The target is a YfcL family protein from Oceanospirillum: MDSFIERADKLSHILREMEKSAAEDELFALGYLIPQLTLVAEYVEPQPHFDQCFTDWLEQVFADDKLSINDQKQIMTLWQSAIEKAGQ

The starting design is a 64-residue minibinder: SAEQVAITQEVEGLLAQKKDDAVISLLKEVEKTVRTPEERSWFLDLVEAAIAAIPIGKIAEKRQ

This is the structural model for those sequences.
């Protein structure tokens, strides 16, 4: 039984590894994702599917933060890459 | 550097005013200037700290 928090920590660690080799134009997107993983894990009621829960959270905050479409796409690409690296 | 300190103070001021979209716009402009490993490390720390503050405020607003 994977905890909601354990999944968030795993993905956060993977994103921090991705930072080490990221291009300069990826730095904002990575820094956007990492602190929100911790926040969602702490404040959102645990659900069976952390990855989809976080994806839904991102879509909400994208609108609230008025991120450009290009920023939204870049963030989602990096998020999907982290999921792929984590497996499952 | 004096520029990095000034930018950090501006971000902190915008966060205190709850101007989240201005924080994000400023960070995107600063990103375009990052070149050296030191600037990269500084910028990542700044983004992570700023973004951590924004979602907490939005959660509090949504719960009201």
């Amino acid at each position: 039984m994977d905890s909601f928090i354990e999944r968030a920590d795993k993905l956060s660690h993977i994103l921090r590894e991705m930072e080490k080799s990221a291009a300069e134009d990826e730095l904002f997107a990575l820094g956007y994702l990492i602190p929100q993983l911790t926040l969602v894990a702490e404040y959102v009621e645990p659900q069976p599917h952390f990855d989809q829960c976080f994806t839904d959270w991102l879509e909400q905050v994208f609108a609230d933060d008025k991120l450009s479409i290009n920023d939204q796409k870049q963030i989602m690409t990096l998020w999907q890459s982290a999921i792929e690296k984590a497996g499952q | 550097s004096a520029e990095q300190v000034a930018i950090t103070q501006e971000v902190e001021g915008l966060l205190a005013q709850k101007k989240d979209d201005a924080v994000i716009s400023l960070l995107k402009e600063v990103e375009k200037t990052v070149r050296t490993p030191e600037e990269r490390s500084w910028f990542l720390d700044l983004v992570e700290a700023a973004i951590a503050a924004i979602p907490i405020g939005k959660i509090a607003e949504k719960r009201q």

The site is mostly helical. Target Leu27, Phe28, Gly31, Tyr32, Pro35 and Leu39 form a largely nonpolar strip, bordered by charged target residues including Arg16, Glu19, Asp64, Asp65 and Asp71. The binder lays its second and third helices across this surface. All structures and outcomes here are computed, and none is measured.

Each mutant is built on and compared with the current lead, initially the starting design. Edits are always in the binder, and target residues are labelled as such.

## Mutant 1

Does Lys28Arg/Glu31Leu/Leu44Glu/Lys62Arg make the binder stick better?

Result: No, predicted binding is far worse, and no reliable bound structure emerges. In the lead, Glu31 hydrogen-bonds to the backbone of target Leu27 and Phe28, which a leucine side chain cannot do. Glu44 would also bring a negative charge beside target Glu19. Either could contribute.

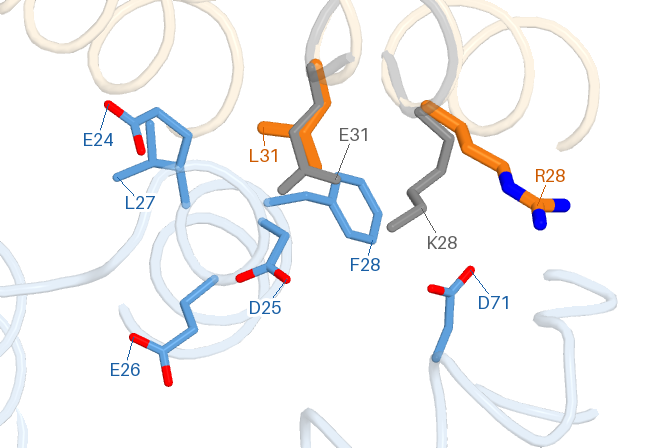
Glu31Leu and Lys28Arg overlaid on the lead's pose near target Leu27, Phe28 and Asp71, with old side chains gray, new ones orange and target residues blue. Only one of the repeated predictions is pictured each time, with dashes for its possible hydrogen bonds; the description keeps to bonds found in a majority of the models.

## Mutant 2

Does Asp21Tyr/Glu31Ser disrupt association with the target?

Result: Yes, modelled association is weaker. Ser31 only grazes target Glu24 and seems too short to make the glutamate's backbone hydrogen bonds. That is the likelier cause, since Asp21Tyr gives up only faint contact with target Asp65 and Lys66.

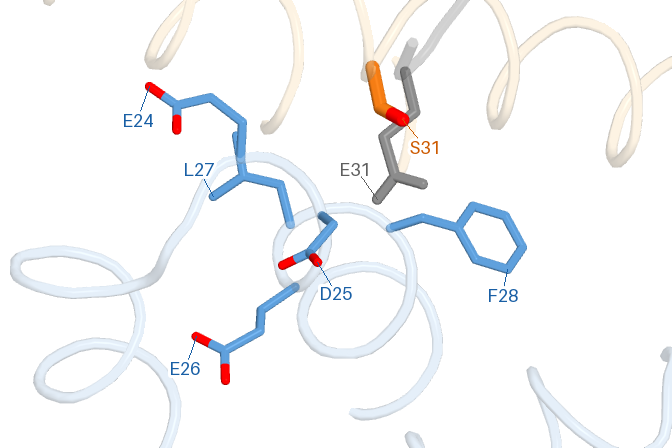
Glu31Ser beside target Glu24, Leu27 and Phe28.

## Mutant 3

In which direction does Asp21Glu/Arg40His/Phe43Glu shift affinity?

Result: Sharply downward in the prediction, with no dependable pose. Histidine may fall short of the backbone of target Glu19 and Ala22, where Arg40 forms hydrogen bonds. Glu43 would put a charge where Phe43 covers nonpolar target Leu27 and Phe28.

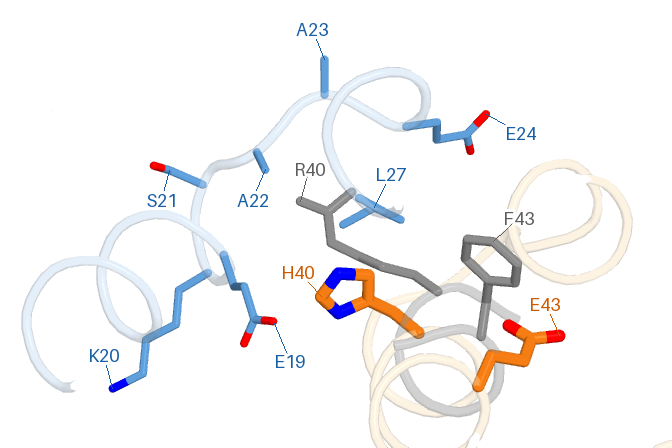
Arg40His and Phe43Glu with target Glu19, Ala22 and Leu27.

## Mutant 4

Is Asp21Gln/Phe43Tyr/Lys58Arg/Lys62Arg likely to strengthen binding?

Result: Yes, predicted binding improves, and this becomes the current lead. Arg62 gains a salt bridge to target Asp64, while Arg58 preserves the one to target Asp65. Gln21 settles against target Lys66, and binder Tyr43 keeps contact with target Leu27 but not Phe28. Two arginines plausibly suit this acidic edge, though no edit is tested alone.

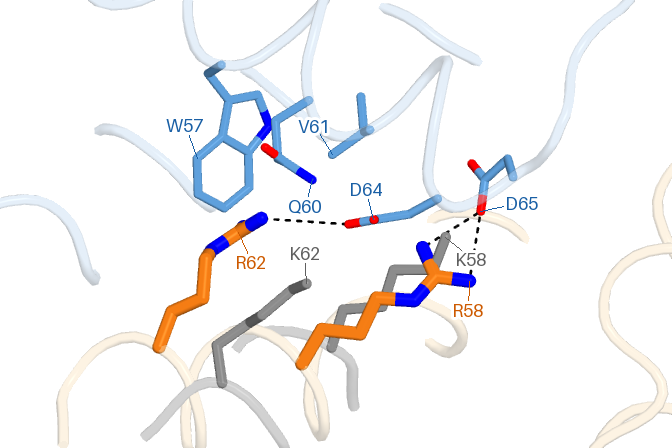
Lys58Arg and Lys62Arg beside target Asp64 and Asp65.

## Mutant 5

Does Lys28Asn/Ile59Tyr give the binder a better grip?

Result: No, computed binding is far worse, and the binder cannot be placed with confidence. Neutral asparagine cannot replace the salt bridge from Lys28 to target Asp71. Tyrosine may also be too bulky where Ile59 meets target Tyr43 and Trp57.

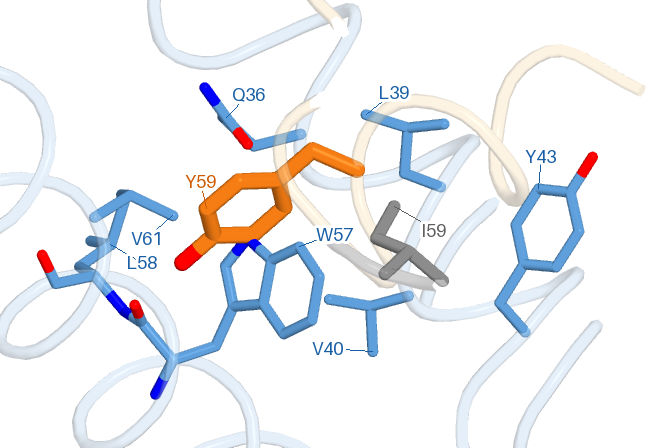
Ile59Tyr overlaid on the lead's pose near target Leu39, Tyr43 and Trp57.

## Mutant 6

Does Glu31Lys/Ile51Glu/Ile56Met/Arg62Glu disrupt association?

Result: Yes, predicted association suffers severely, leaving no trustworthy pose. Charge is reversed both at Glu31, which holds the target backbone, and at Arg62, which pairs with target Asp64. Burying Glu51 against target Tyr32 and Pro35 is probably costly too.

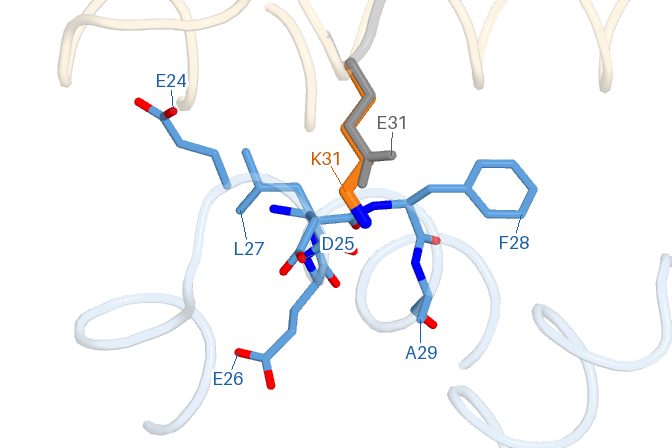
Glu31Lys overlaid on the lead's pose near target Asp25, Leu27 and Phe28.

## Mutant 7

Which way does Leu44Phe/Ile51Val move affinity?

Result: Neither way; predicted affinity is about the same, and the lead stays. Phe44 reaches additional target residues, Leu30, Gly31 and Ile34, while Val51 still rests on target Tyr32 and Pro35. Both helix 3 positions seem to allow some variation in nonpolar size, although opposing effects could cancel.

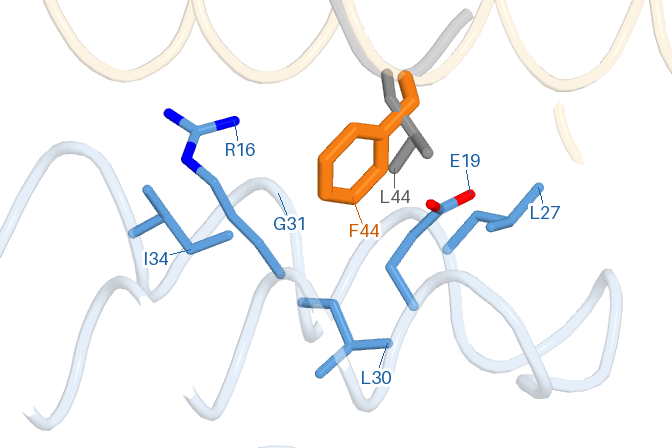
Leu44Phe among target Leu27, Leu30, Gly31 and Ile34.

## Mutant 8

Is Asp45Pro/Pro55Gln likely to strengthen binding?

Result: Yes, the predicted gain is large, and this becomes the current lead. Gln55 keeps the contact with target Leu39 and adds target Val61, while Ile51 regains target Gln36. Removing a proline may relax helix 3, but another enters the same helix at position 45, without steady target contact. The contacts only partly explain so large a gain.

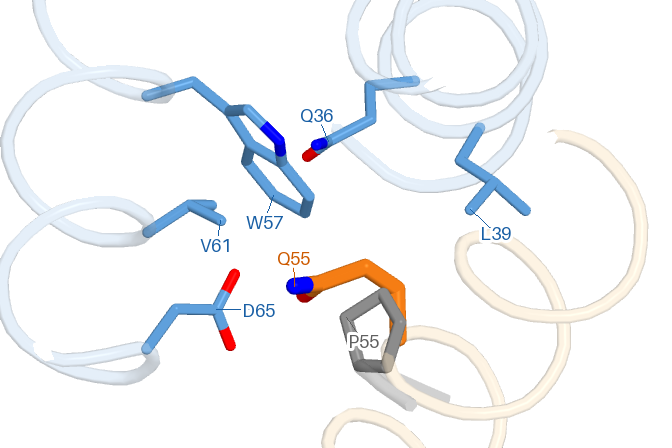
Pro55Gln beside target Gln36, Leu39 and Val61.

## Mutant 9

Does Ala6Arg/Val11Ala/Gly13Ala make the binder stick better?

Result: No, modelled binding stays roughly where it was, and the lead is kept. All three positions lie in helix 1 and make no lasting contact with the target before or after editing.

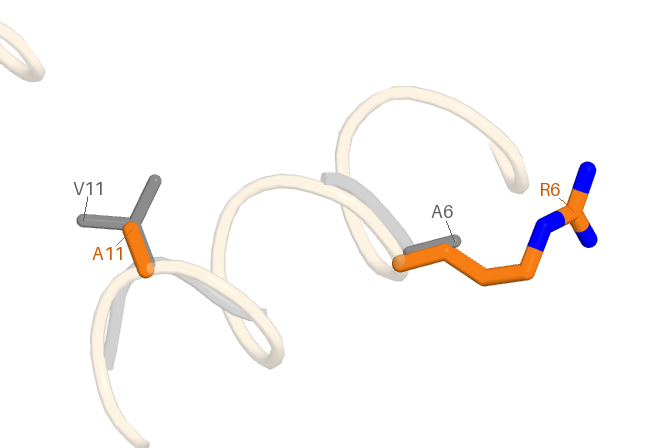
Ala6Arg and Val11Ala, with no target residue close enough to draw.

## Mutant 10

Does Glu31Arg/Arg40Glu/Ile51Tyr/Ala52Val disrupt association?

Result: Yes, computed association is much weaker. Positions 31 and 40 both lose their hydrogen bonds to the target backbone, and Glu40 sits near the like charge of target Glu24. Tyr51 gains a hydrogen bond to target Asp65 but leaves target Pro35 and Gln36. The new bond apparently cannot offset these losses.

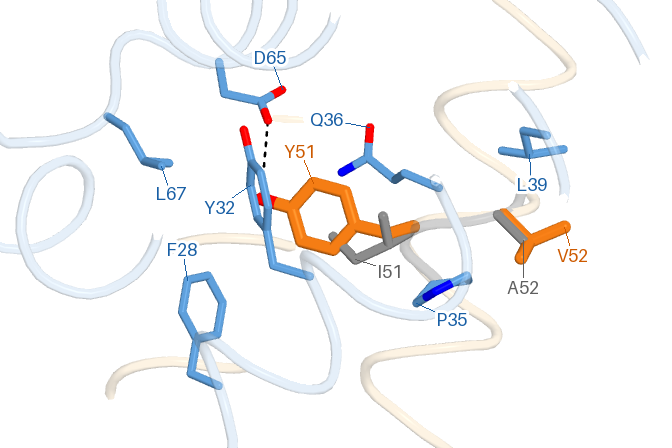
Ile51Tyr and Ala52Val near target Phe28, Tyr32, Pro35 and Asp65.

## Mutant 11

In which direction does Tyr43Asn/Arg63Trp shift affinity?

Result: Downward; affinity is predicted to drop. Small, polar Asn43 scarcely reaches target Leu27, which the aromatic ring covers in the lead. Trp63 lies against target Tyr43 as the arginine does, so the lost ring at binder position 43 is the likelier cause.

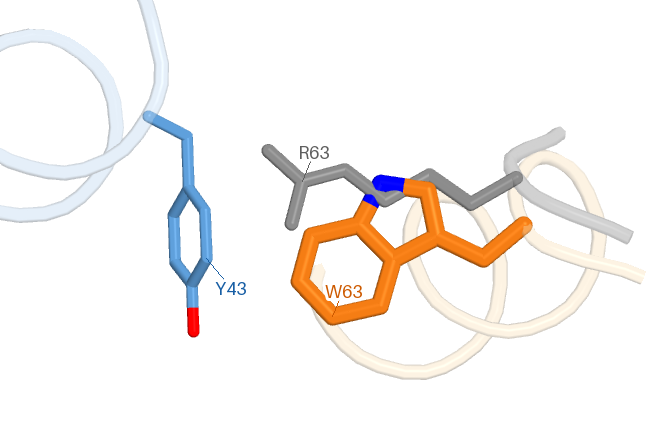
Arg63Trp beside target Tyr43.

## Mutant 12

Is Gln21Thr/Leu44Met likely to strengthen binding?

Result: No, the prediction is about neutral, and the lead stands. Met44 adds target Leu30 to its contacts, while the shorter Thr21 only brushes target Lys66. Once again, extra packing at position 44 comes with no net gain.

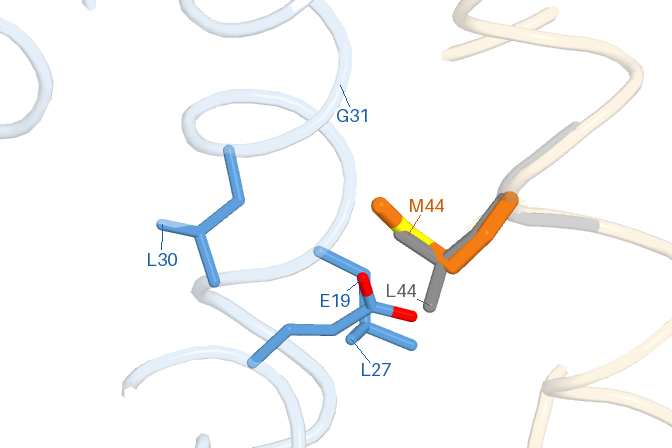
Leu44Met beside target Glu19, Leu27 and Leu30.

## Mutant 13

Does Glu31His/Glu48Arg/Arg58Phe/Ile59Val help the binder hold on?

Result: No, predicted binding is far worse. His31 loses the backbone hydrogen bonds, and Phe58 gives up the salt bridge to target Asp65. Arg48 pairs with target Glu19 but now faces the like charge of target Arg16, the glutamate's former partner. These polar losses probably outweigh the new contacts.

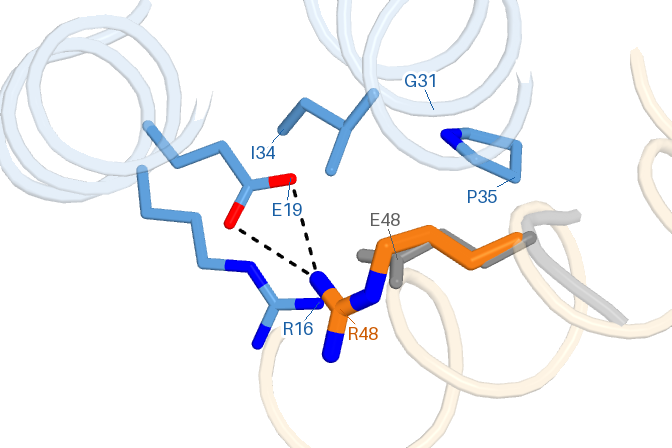
Glu48Arg near target Arg16, Glu19 and Pro35.

## Mutant 14

Does Glu48Asn/Ile54Met disrupt association?

Result: Yes, modelled association weakens. Shorter, neutral Asn48 loses the salt bridge to target Arg16 and most of its contact with target Gly31 and Pro35. Position 54 only skims target Asp65 with either side chain, which points to position 48 as the probable cause.

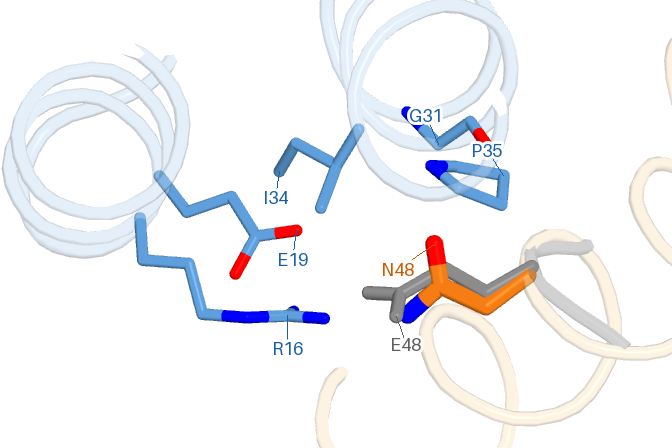
Glu48Asn near target Arg16, Gly31 and Pro35.

## Mutant 15

Which way does Gln21Pro/Ile59Leu move affinity?

Result: Downward; computed affinity falls. The contacts do not explain this, since Pro21 still meets target Lys66 and Leu59 adds target Leu39, Val40 and Trp57. Proline might disturb helix 2, but that is conjecture.

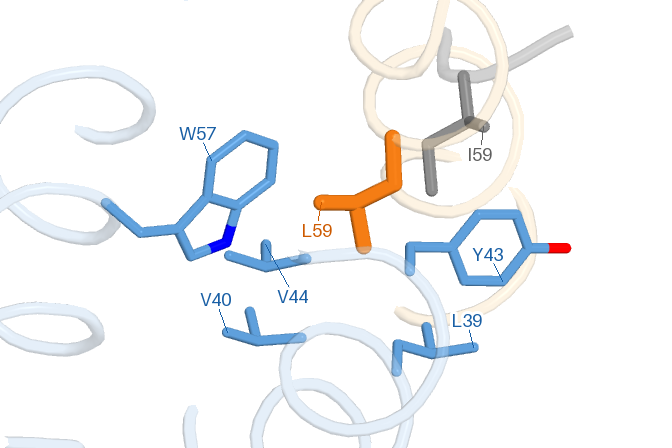
Ile59Leu among target Leu39, Val40, Tyr43 and Trp57.

## Mutant 16

Is Ala6Arg/Ile24Trp/Gly57Arg likely to strengthen binding?

Result: Yes, predicted binding improves, and this becomes the current lead. In helix 2, Trp24 keeps the isoleucine's contacts with target Phe28, Asp65 and Leu67. Its larger ring also reaches target Tyr32 and hydrogen-bonds to target Asp65, while Gln55 gains a hydrogen bond to target Gln36. Neither new arginine steadily touches the target, so tryptophan is the likeliest contributor, though it is not tested alone.

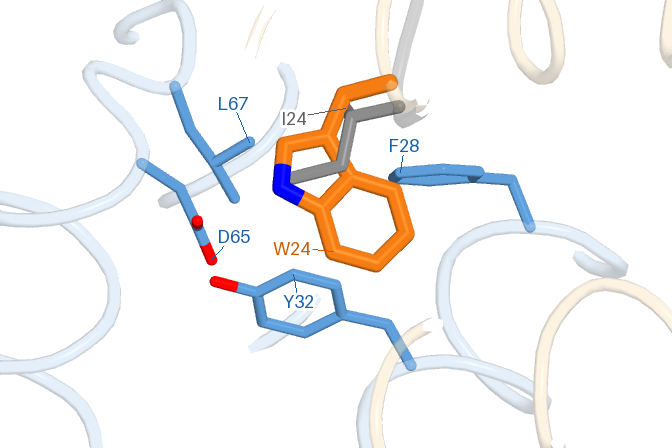
Ile24Trp among target Phe28, Tyr32, Asp65 and Leu67.

## Mutant 17

Does Trp24Met/Glu31Lys/Gln55Tyr make the binder stick better?

Result: No, modelled binding is worse. Met24 loses target Leu67 and the hydrogen bond to target Asp65. Lys31 bonds to the backbone of target Asp25 instead of Leu27 and Phe28, and Tyr55 moves its hydrogen bond from target Gln36 to Asp65. The replacements appear to be poorer substitutes overall.

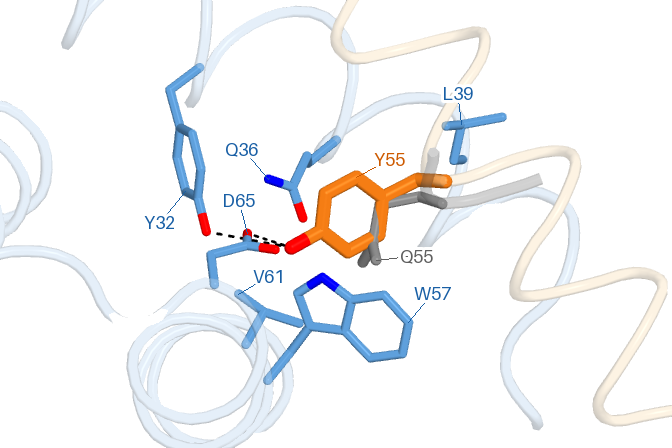
Gln55Tyr near target Gln36, Trp57, Val61 and Asp65.

## Mutant 18

Does Gln21Phe/Glu48Asp disrupt association?

Result: Yes, predicted association is much weaker. Asp48 keeps the salt bridge to target Arg16 but loses target Gly31, and Phe21 hardly meets target Lys66. Val47 also leaves target Phe28, and Gln55 loses its hydrogen bond. Length may matter alongside charge at position 48, though Phe21 could share the blame.

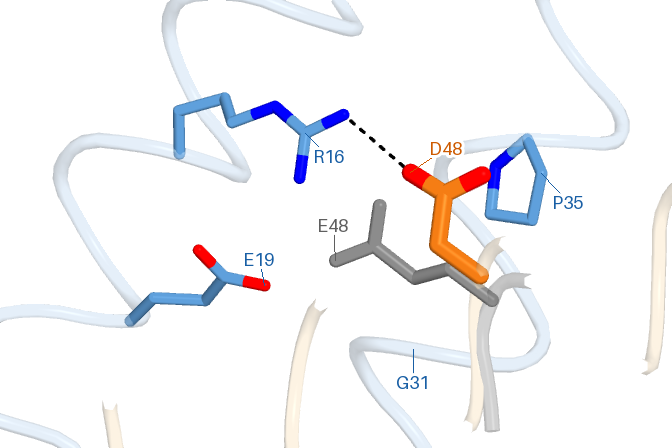
Glu48Asp near target Arg16, Gly31 and Pro35.

## Mutant 19

In which direction does Val34Gly/Tyr43Arg shift affinity?

Result: Steeply downward, according to the prediction. Binder Val34, in a loop, and binder Tyr43 both cover target Leu27 in the lead, and neither replacement does. Uncovering this nonpolar side chain is a plausible cause, and glycine may also loosen the loop.

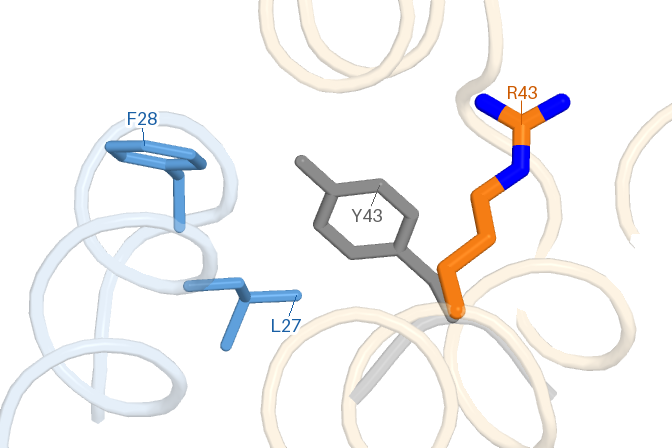
Tyr43Arg near target Leu27 and Phe28.

## What the target wants

The best design is mutant 16, predicted to bind far better than the start: SAEQVRITQEVEGLLAQKKDQAVWSLLKEVEKTVRTPEERSWYLPLVEAAIAAIQIRRIAERRQ

It carries Ala6Arg/Asp21Gln/Ile24Trp/Phe43Tyr/Asp45Pro/Pro55Gln/Gly57Arg/Lys58Arg/Lys62Arg, accumulated from mutants 4, 8 and 16.

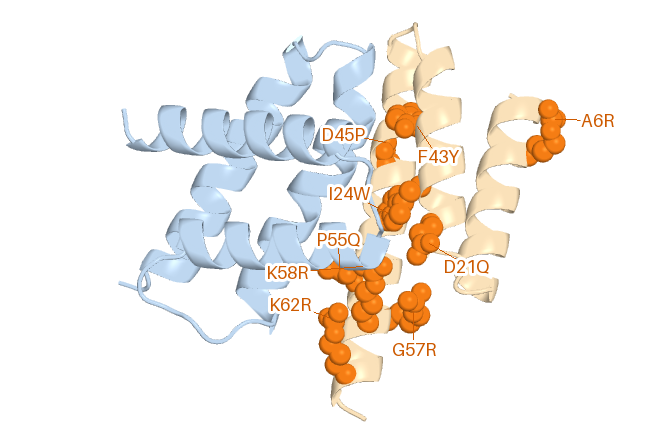
The final complex, with the target pale blue, the binder pale orange and side chains that differ from the start as orange spheres.

Because edits come in groups, preferences at single positions are inferences. The predictions favor nonpolar cover over the target's central strip: tryptophan at binder position 24, an aromatic ring at 43, leucine, methionine or phenylalanine at 44, and isoleucine or valine at 51. Binder Leu27, Val34, Val47, Ile56 and Ile59 complete the packing, with Gln55 adding both contact and a hydrogen bond.

Around this core, they favor polar side chains of suitable charge and reach. Binder Glu31 and Arg40 hold the target backbone, and Glu48 pairs with target Arg16. Binder Lys28, Arg58 and Arg62 meet target Asp71, Asp65 and Asp64, respectively.

They disfavor replacing binder Glu31 or Glu48, reversing these charges, or putting charged residues at binder positions 43, 44 and 51. Every mutant that alters binder Lys28, Arg40 or Ile59 also fares worse, and extra packing alone is no assurance of better predicted binding.